The target was an MmcQ/YjbR family DNA-binding protein.

Target sequence: MDARALNTAATSRAEELPGAERENPFGPEWDVYKVRGRVFLLVPLDGTGRITLKSHPDDAVALRETFADIVPGYHMNKKHWITLLPGDSLEEGLVTELVTESYLLVVEKLPRAQRPVDPDLFGRGPATDAAAPTA

Starting minibinder sequence: QLPPGASEEDIEVNTQIVKLLLDELDYAVKRGDGAKAFDIFGEIVSLLQEKGVDVDALSPEQIESIRRKYTEFLGWDDEEFEDVFDDARRLRQ

Computed backbone of the complex, before any changes:
């Protein structure tokens, strides 16, 4: 995926996620997606396409070993964060899945009353069902 | 003893750099310069996780300043932050 396609796949998914809000706490060159004040996606607007998101530590290791375009998280704790790069090893479906998983990792750490979705049940929603019938 | 590839002198230099970066961080926060503050945090994390820093030479107030900024900008939990300092302590083993 090129840088534009990678950014579009990630931001399109993030904007669908319940309770997701876009902010610019680091200035105009970064879109930061949060749920209940917690970051789950950092999107640079400088054309580099470096998407940074949260992953479970075991998954982060496996993803970096499997995909040439997945590296340790830029500026972030490298046990919990990965960076997706433009290149030939990533497909839109994986990017969409990783954004959703980052969001759910953050949601499951929220107090139950603040969770916009049930993280054990999310993934059966209309967006997932709609994508499946159009394949 | 010293971590692989790092001298005692390198660790002392890196520790002084972290202290200077914390002063720059305080300035960036006071000015509302979020972009600069994010870059400074990224450099501090890189020094702690990868280069070798004497974390015992940092005051509790300096450590808390780093944590508070990450919480303010990112809303992350203490487990993620403590892993960075645990890595720095292991490099001194």
């Amino acid at each position: 995926m090129d840088a534009r396609a990678l950014n579009t796949a990630a931001t399109s998914r993030a904007e669908e996620l319940p309770g997701a809000e876009r902010e610019n706490p680091f200035g105009p060159e970064w879109d930061v997606y949060k749920v209940r004040g917690r970051v789950f996606l950092l999107v640079p607007l400088d054309g580099t396409g470096r998407i940074t998101l949260k992953s479970h530590p075991d998954d982060a290791v496996a993803l970096r070993e499997t995909f040439a375009d997945i590296v340790p998280g830029y500026h972030m704790n490298k046990k919990h964060w990965i960076t997706l790069l433009p290149g030939d090893s990533l497909e839109e479906g994986l990017v969409t899945e990783l954004v959703t998983e980052s969001y759910l990792l953050v949601v499951e750490k929220l107090p139950r009353a603040q969770r916009p979705v049930d993280p054990d049940l999310f993934g059966r929603g209309p967006a997932t069902d709609a994508a499946a019938p159009t394949a | 003893q010293l971590p692989p590839g790092a001298s005692e002198e390198d660790i002392e230099v890196n520790t002084q750099i972290v202290k200077l970066l914390l002063d720059e961080l305080d300035y960036a926060v006071k000015r509302g310069d979020g972009a600069k503050a994010f870059d400074i945090f990224g450099e501090i994390v890189s020094l702690l996780q990868e280069k070798g820093v004497d974390v015992d030479a940092l005051s509790p107030e300096q450590i808390e300043s780093i944590r508070r900024k990450y919480t303010e900008f990112l809303g992350w939990d203490d487990e993620e932050f403590e892993d960075v300092f645990d890595d720095a302590r292991r490099l001194r083993q």

All structures and outcomes here were computed predictions, and none was measured in an experiment.

In step 1, changing the binder's phenylalanine 38 to histidine and glutamate 79 to aspartate was predicted to weaken binding greatly. Phe38, on the binder's second helix, had nestled against target Phe26, Trp30, Leu42, His75 and Met76, while Glu79, on the fourth, had formed a salt bridge with target Lys109. The variant could not be placed reliably. A more polar ring probably suited that largely hydrophobic patch poorly, though the shorter acid may also have mattered. The starting design remained the baseline.

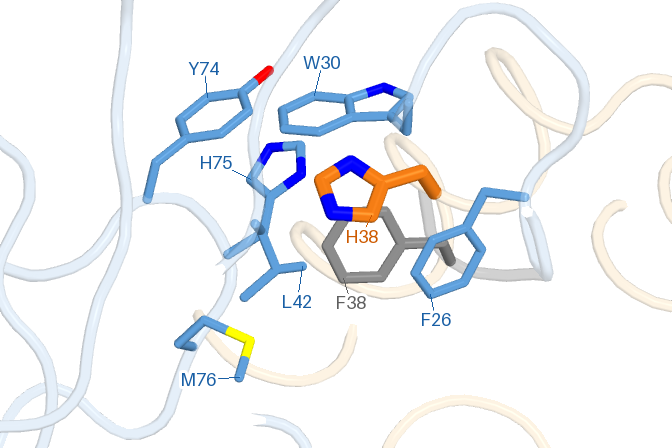
Phenylalanine 38 to histidine, with the old side chain gray, the new one orange and target residues, including Phe26 and Trp30, blue. The close-ups each come from a single predicted structure, whose polar contacts are dashed; the text follows the consensus of the predictions, so the two can differ.

Under step 2's glycine 42 to glutamate and leucine 74 to valine, the predicted interface became weaker. Leu74, on the third helix, had rested on target Phe26, Val39 and Met76, with a backbone hydrogen bond to Val39. The shorter valine reached only Met76. Glu42 settled against target His75, but binder Asp39 lost its hydrogen bond to that residue, so either substitution could have hurt.

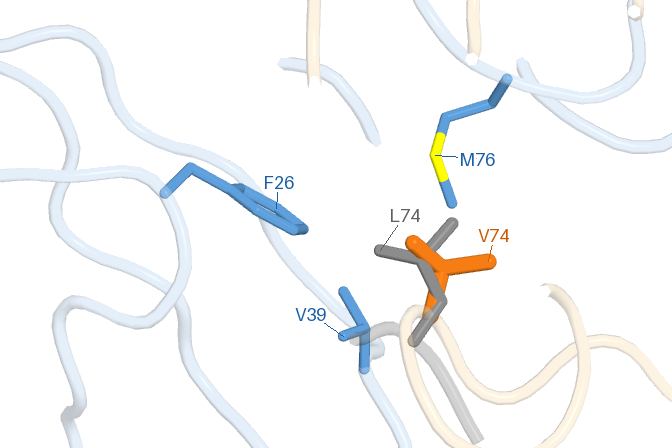
Leucine 74 to valine, with target Phe26, Val39 and Met76.

Step 3 changed phenylalanine 38 to lysine and glycine 75 to glutamine, and predicted binding trailed the baseline's by far. No dependable complex emerged. Lysine would bring a charge into the hydrophobic patch, while glutamine might restrict the loop where Gly75 had made a backbone hydrogen bond to target Arg38.

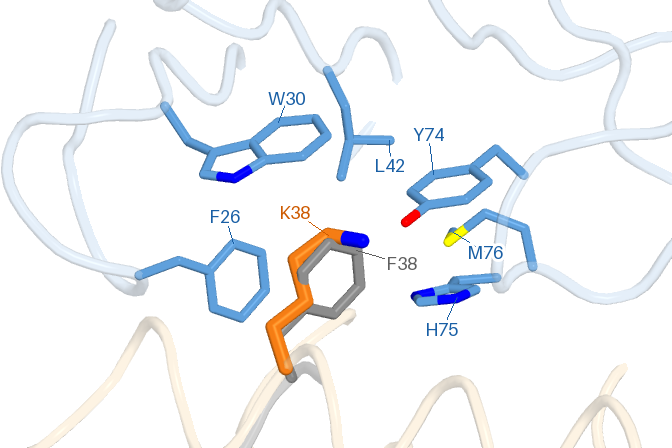
Phenylalanine 38 to lysine, with target Phe26, Trp30 and Leu42.

In step 4, phenylalanine 38 to valine with phenylalanine 73 to leucine sharply weakened predicted binding. Both rings had leaned on target Phe26, and without them the binder's position was uncertain. The replacements were nonpolar, suggesting that size or aromatic shape mattered at one or both sites.

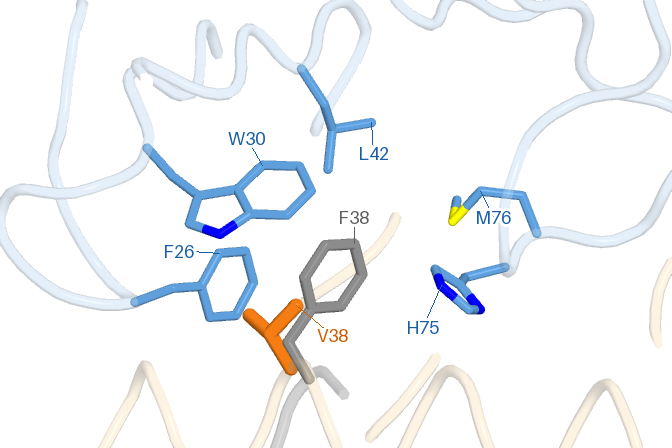
Phenylalanine 38 to valine, with target Phe26, Trp30 and Met76.

With alanine 35 to serine and valine 84 to leucine in step 5, the modelled interface grew stronger. Ala35 had only grazed target Phe26 and Gly27, whereas Ser35 formed a backbone hydrogen bond with Phe26. Leu84 made less contact with target Asn77 than valine had, but binder Gln49 came to rest on target Lys78. A small shift in seating may have helped. Both substitutions entered the baseline.

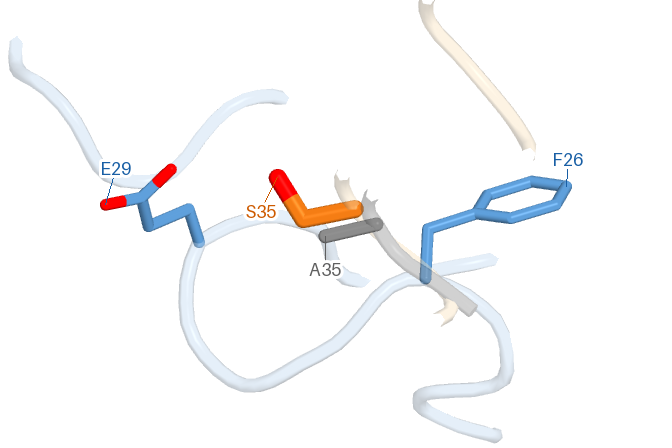
Alanine 35 to serine, with target Phe26 and Glu29.

Step 6 combined aspartate 39 to serine with valine 45 to glutamate, and computed binding fell below the baseline's. Valine had made little contact, while Glu45 lay against target Met76 and formed a salt bridge with target Lys78. However, the short Ser39 lost aspartate's hydrogen bond to target His75, and binder Leu74 stopped packing against target Val39. These losses may have outweighed the new charge pair.

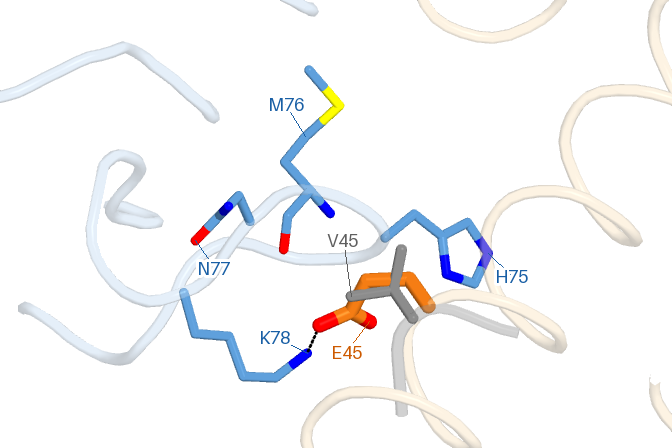
Valine 45 to glutamate, with target His75, Met76, Asn77 and Lys78.

In step 7, glycine 34 to alanine with leucine 74 to proline weakened predicted binding. Ala34 added packing against target Phe26, but Pro74 only skimmed Phe26, Val39 and Met76, and the backbone hydrogen bond to Val39 disappeared. Proline lacks leucine's reach and can distort a helix. As with valine, reduced hydrophobic coverage was a plausible cause.

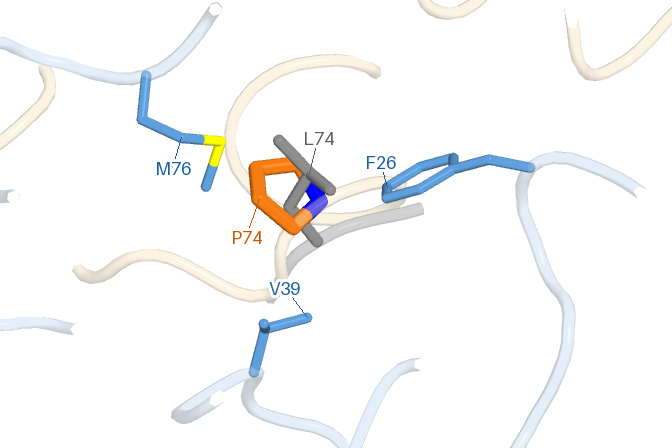
Leucine 74 to proline, with target Phe26, Val39 and Met76.

Under step 8's phenylalanine 38 to asparagine and glutamate 79 to isoleucine, the predicted interface became much weaker. No trustworthy binding arrangement was found. A small polar amide would be a poor substitute for the ring against target Phe26 and Trp30, and isoleucine could not form the salt bridge to target Lys109.

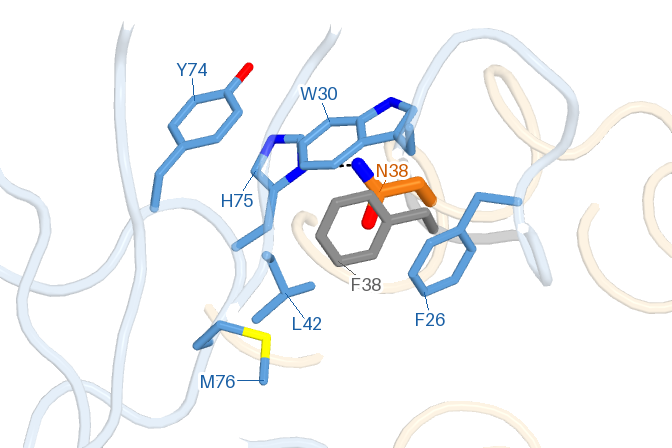
Phenylalanine 38 to asparagine, with target Phe26, Trp30 and Leu42.

Step 9 introduced glutamate 72 to proline and phenylalanine 73 to methionine, and predicted binding resembled the baseline's. Position 72 stayed at the fringe, near target Lys34. Met73 preserved both the packing on target Phe26 and a backbone hydrogen bond to Lys34, so a ring appeared dispensable here. The baseline was unchanged.

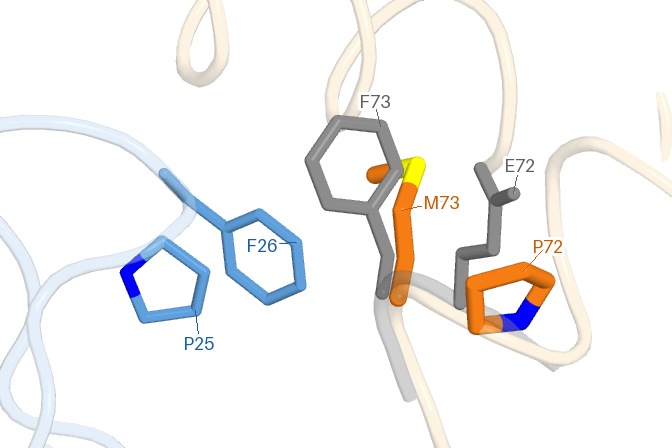
Phenylalanine 73 to methionine and glutamate 72 to proline, with target Pro25 and Phe26.

In step 10, phenylalanine 38 to methionine with glycine 75 to glutamate was predicted to weaken binding severely. The model again found no convincing placement. Flexible methionine may have failed to fill the space of the flat ring, though replacing the loop glycine, which lay near target Gly37 and Arg38, could also have contributed.

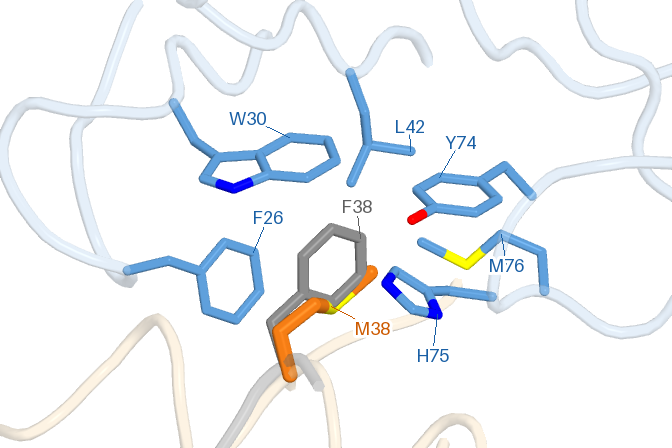
Phenylalanine 38 to methionine, with target Phe26, Trp30 and Leu42.

With serine 35 to alanine and aspartate 39 to asparagine in step 11, the computed interface became neither clearly stronger nor weaker. Ala35 kept the backbone bond to target Phe26, which therefore did not require serine's hydroxyl. Asn39 kept the hydrogen bond to target His75, suggesting that reach and hydrogen bonding mattered more than charge. Neither substitution was retained.

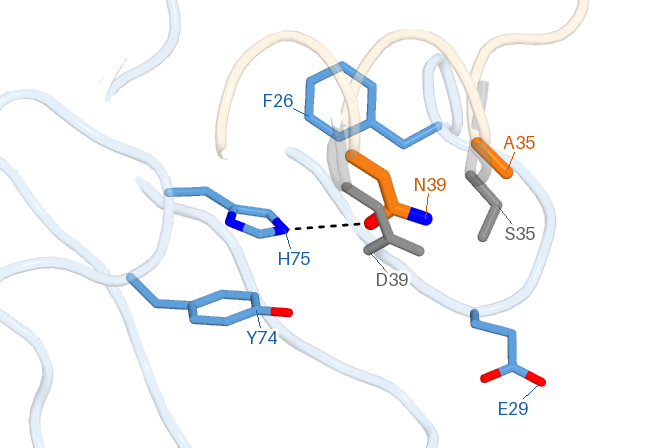
Serine 35 to alanine and aspartate 39 to asparagine, with target Phe26 and His75.

Step 12 tried glutamine 49 to phenylalanine and aspartate 83 to glutamate, and predicted binding trailed the baseline's. Gln49 had hydrogen-bonded to target Asn77 and the backbone of Lys78. Phenylalanine lay against target Asn77 and Lys79 but could not make those bonds. Glu83 kept a hydrogen bond to target His80 and added a salt bridge with Lys79, leaving the lost amide as the likelier cause.

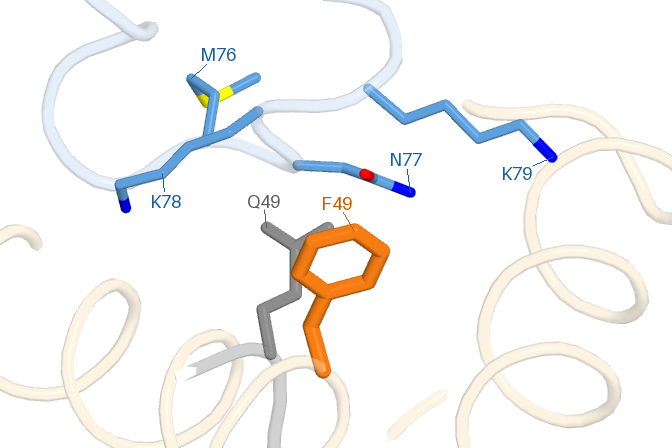
Glutamine 49 to phenylalanine, with target Asn77, Lys78 and Lys79.

In step 13, valine 45 to threonine with phenylalanine 73 to tryptophan improved predicted binding. Thr45, like valine, only brushed target His75, Met76 and Asn77. Trp73 still lay on target Phe26, perhaps covering it better with its broader ring, and binder Glu79 gained contact with target His80. The gain came despite losing backbone bonds from position 73 to target Lys34 and from Leu74 to target Val39. This variant became the baseline.

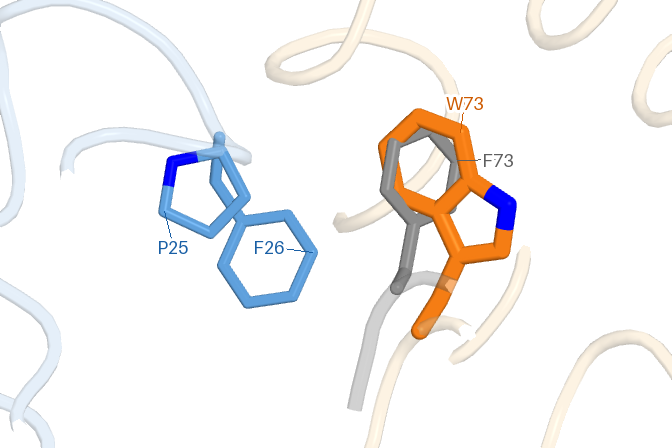
Phenylalanine 73 to tryptophan, with target Pro25 and Phe26.

Under step 14's aspartate 10 to glutamate and isoleucine 11 to valine, the predicted interface stayed about as strong. Both were conservative substitutions on the first helix, without lasting target contact before or after, and neither was kept.

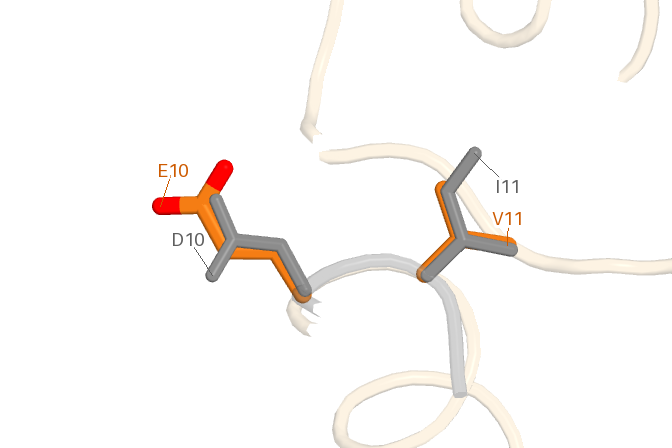
Aspartate 10 to glutamate and isoleucine 11 to valine, with no target residue near enough to draw.

Step 15 changed leucine 48 to phenylalanine and tyrosine 70 to histidine, and predicted binding surpassed the baseline's. Neither position touched the target consistently in either form, and binder Glu50 lost its packing and salt bridge with target Lys78. The contacts did not explain the improvement, though altered packing between the second and third helices was possible. Both substitutions were carried forward.

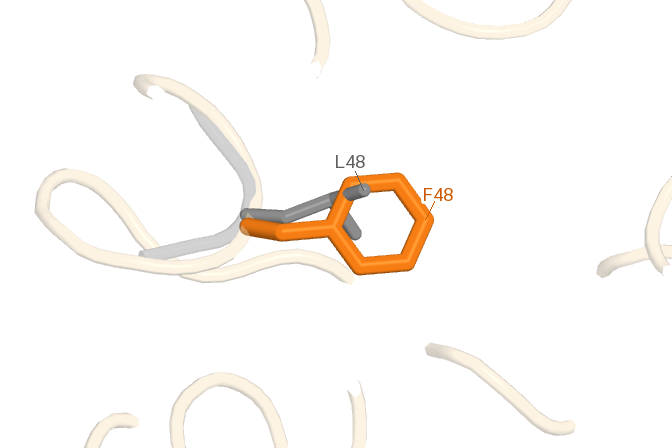
Leucine 48 to phenylalanine, with no target residue near enough to draw.

In step 16, aspartate 39 to serine with leucine 84 to glutamine greatly weakened predicted binding. As in step 6, serine lost the hydrogen bond to target His75. Gln84, like leucine, scarcely met target Asn77, so any part it played in the larger drop was not evident from the contacts.

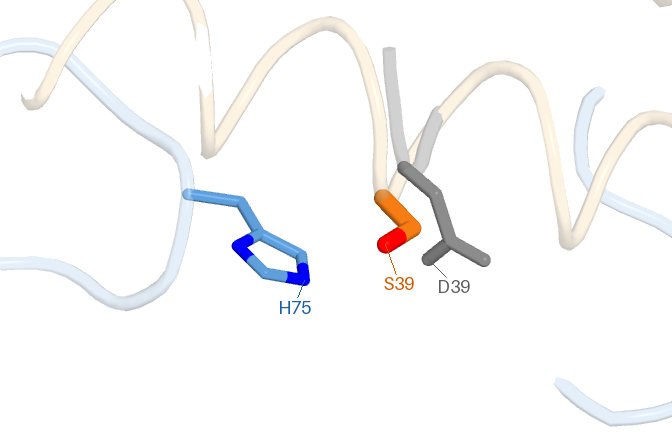
Aspartate 39 to serine, with target His75.

With aspartate 26 to glutamate and lysine 36 to arginine in step 17, the modelled interface was about as strong as before. Both substitutions preserved charge at positions with no persistent target contact, and the baseline stood.

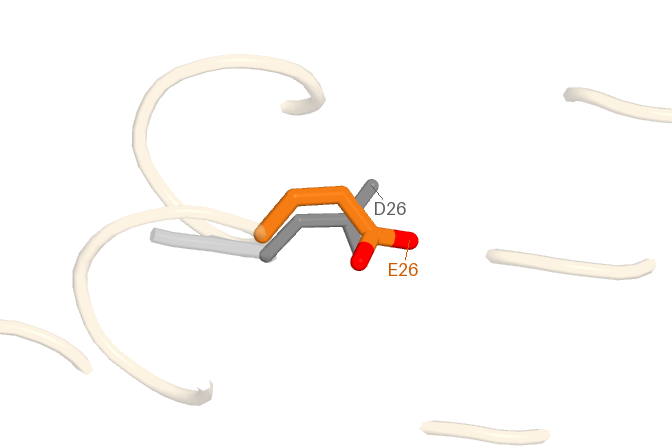
Aspartate 26 to glutamate, with no target residue near enough to draw.

The best design came from step 15 and carried Ser35, Thr45, Phe48, His70, Trp73 and Leu84. It had a confidently modelled interface and was predicted to bind far better than the starting design.

Final sequence: QLPPGASEEDIEVNTQIVKLLLDELDYAVKRGDGSKAFDIFGEITSLFQEKGVDVDALSPEQIESIRRKHTEWLGWDDEEFEDLFDDARRLRQ

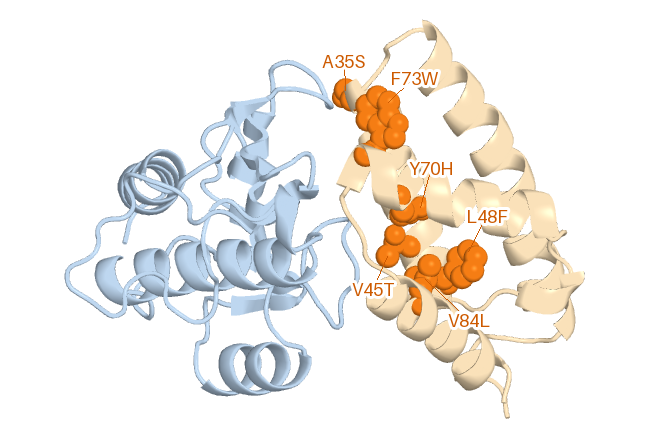
The final complex, with the target pale blue, the binder pale orange and side chains that differ from the start as orange spheres.

Overall, the predictions favored hydrophobic cover around target Phe26: phenylalanine at binder position 38, also reaching target Trp30, Leu42 and His75; leucine at 74, also reaching target Met76; and a large nonpolar residue at 73, with tryptophan in the best design. Beside these, they favored a small residue at 35 with its backbone bonded to target Phe26, aspartate or asparagine at 39 for target His75, and glutamine at 49 for target Asn77 and Lys78.

The modelled interface also drew on binder acids. Asp77 and Glu80 paired with target Lys54, Glu79 with Lys109, and Asp87 with Lys79, while Glu80 and Asp83 hydrogen-bonded to target Trp81 and His80, respectively. Binder Trp76 rested on target Met76 and Asn77.

Substitutions came in pairs, so individual roles remained inferences. With that caution, the predictions argued against replacing Phe38, shortening Leu74, placing serine at 39, or giving up hydrogen bonds to target His75, Asn77 and Lys78 for an extra salt bridge.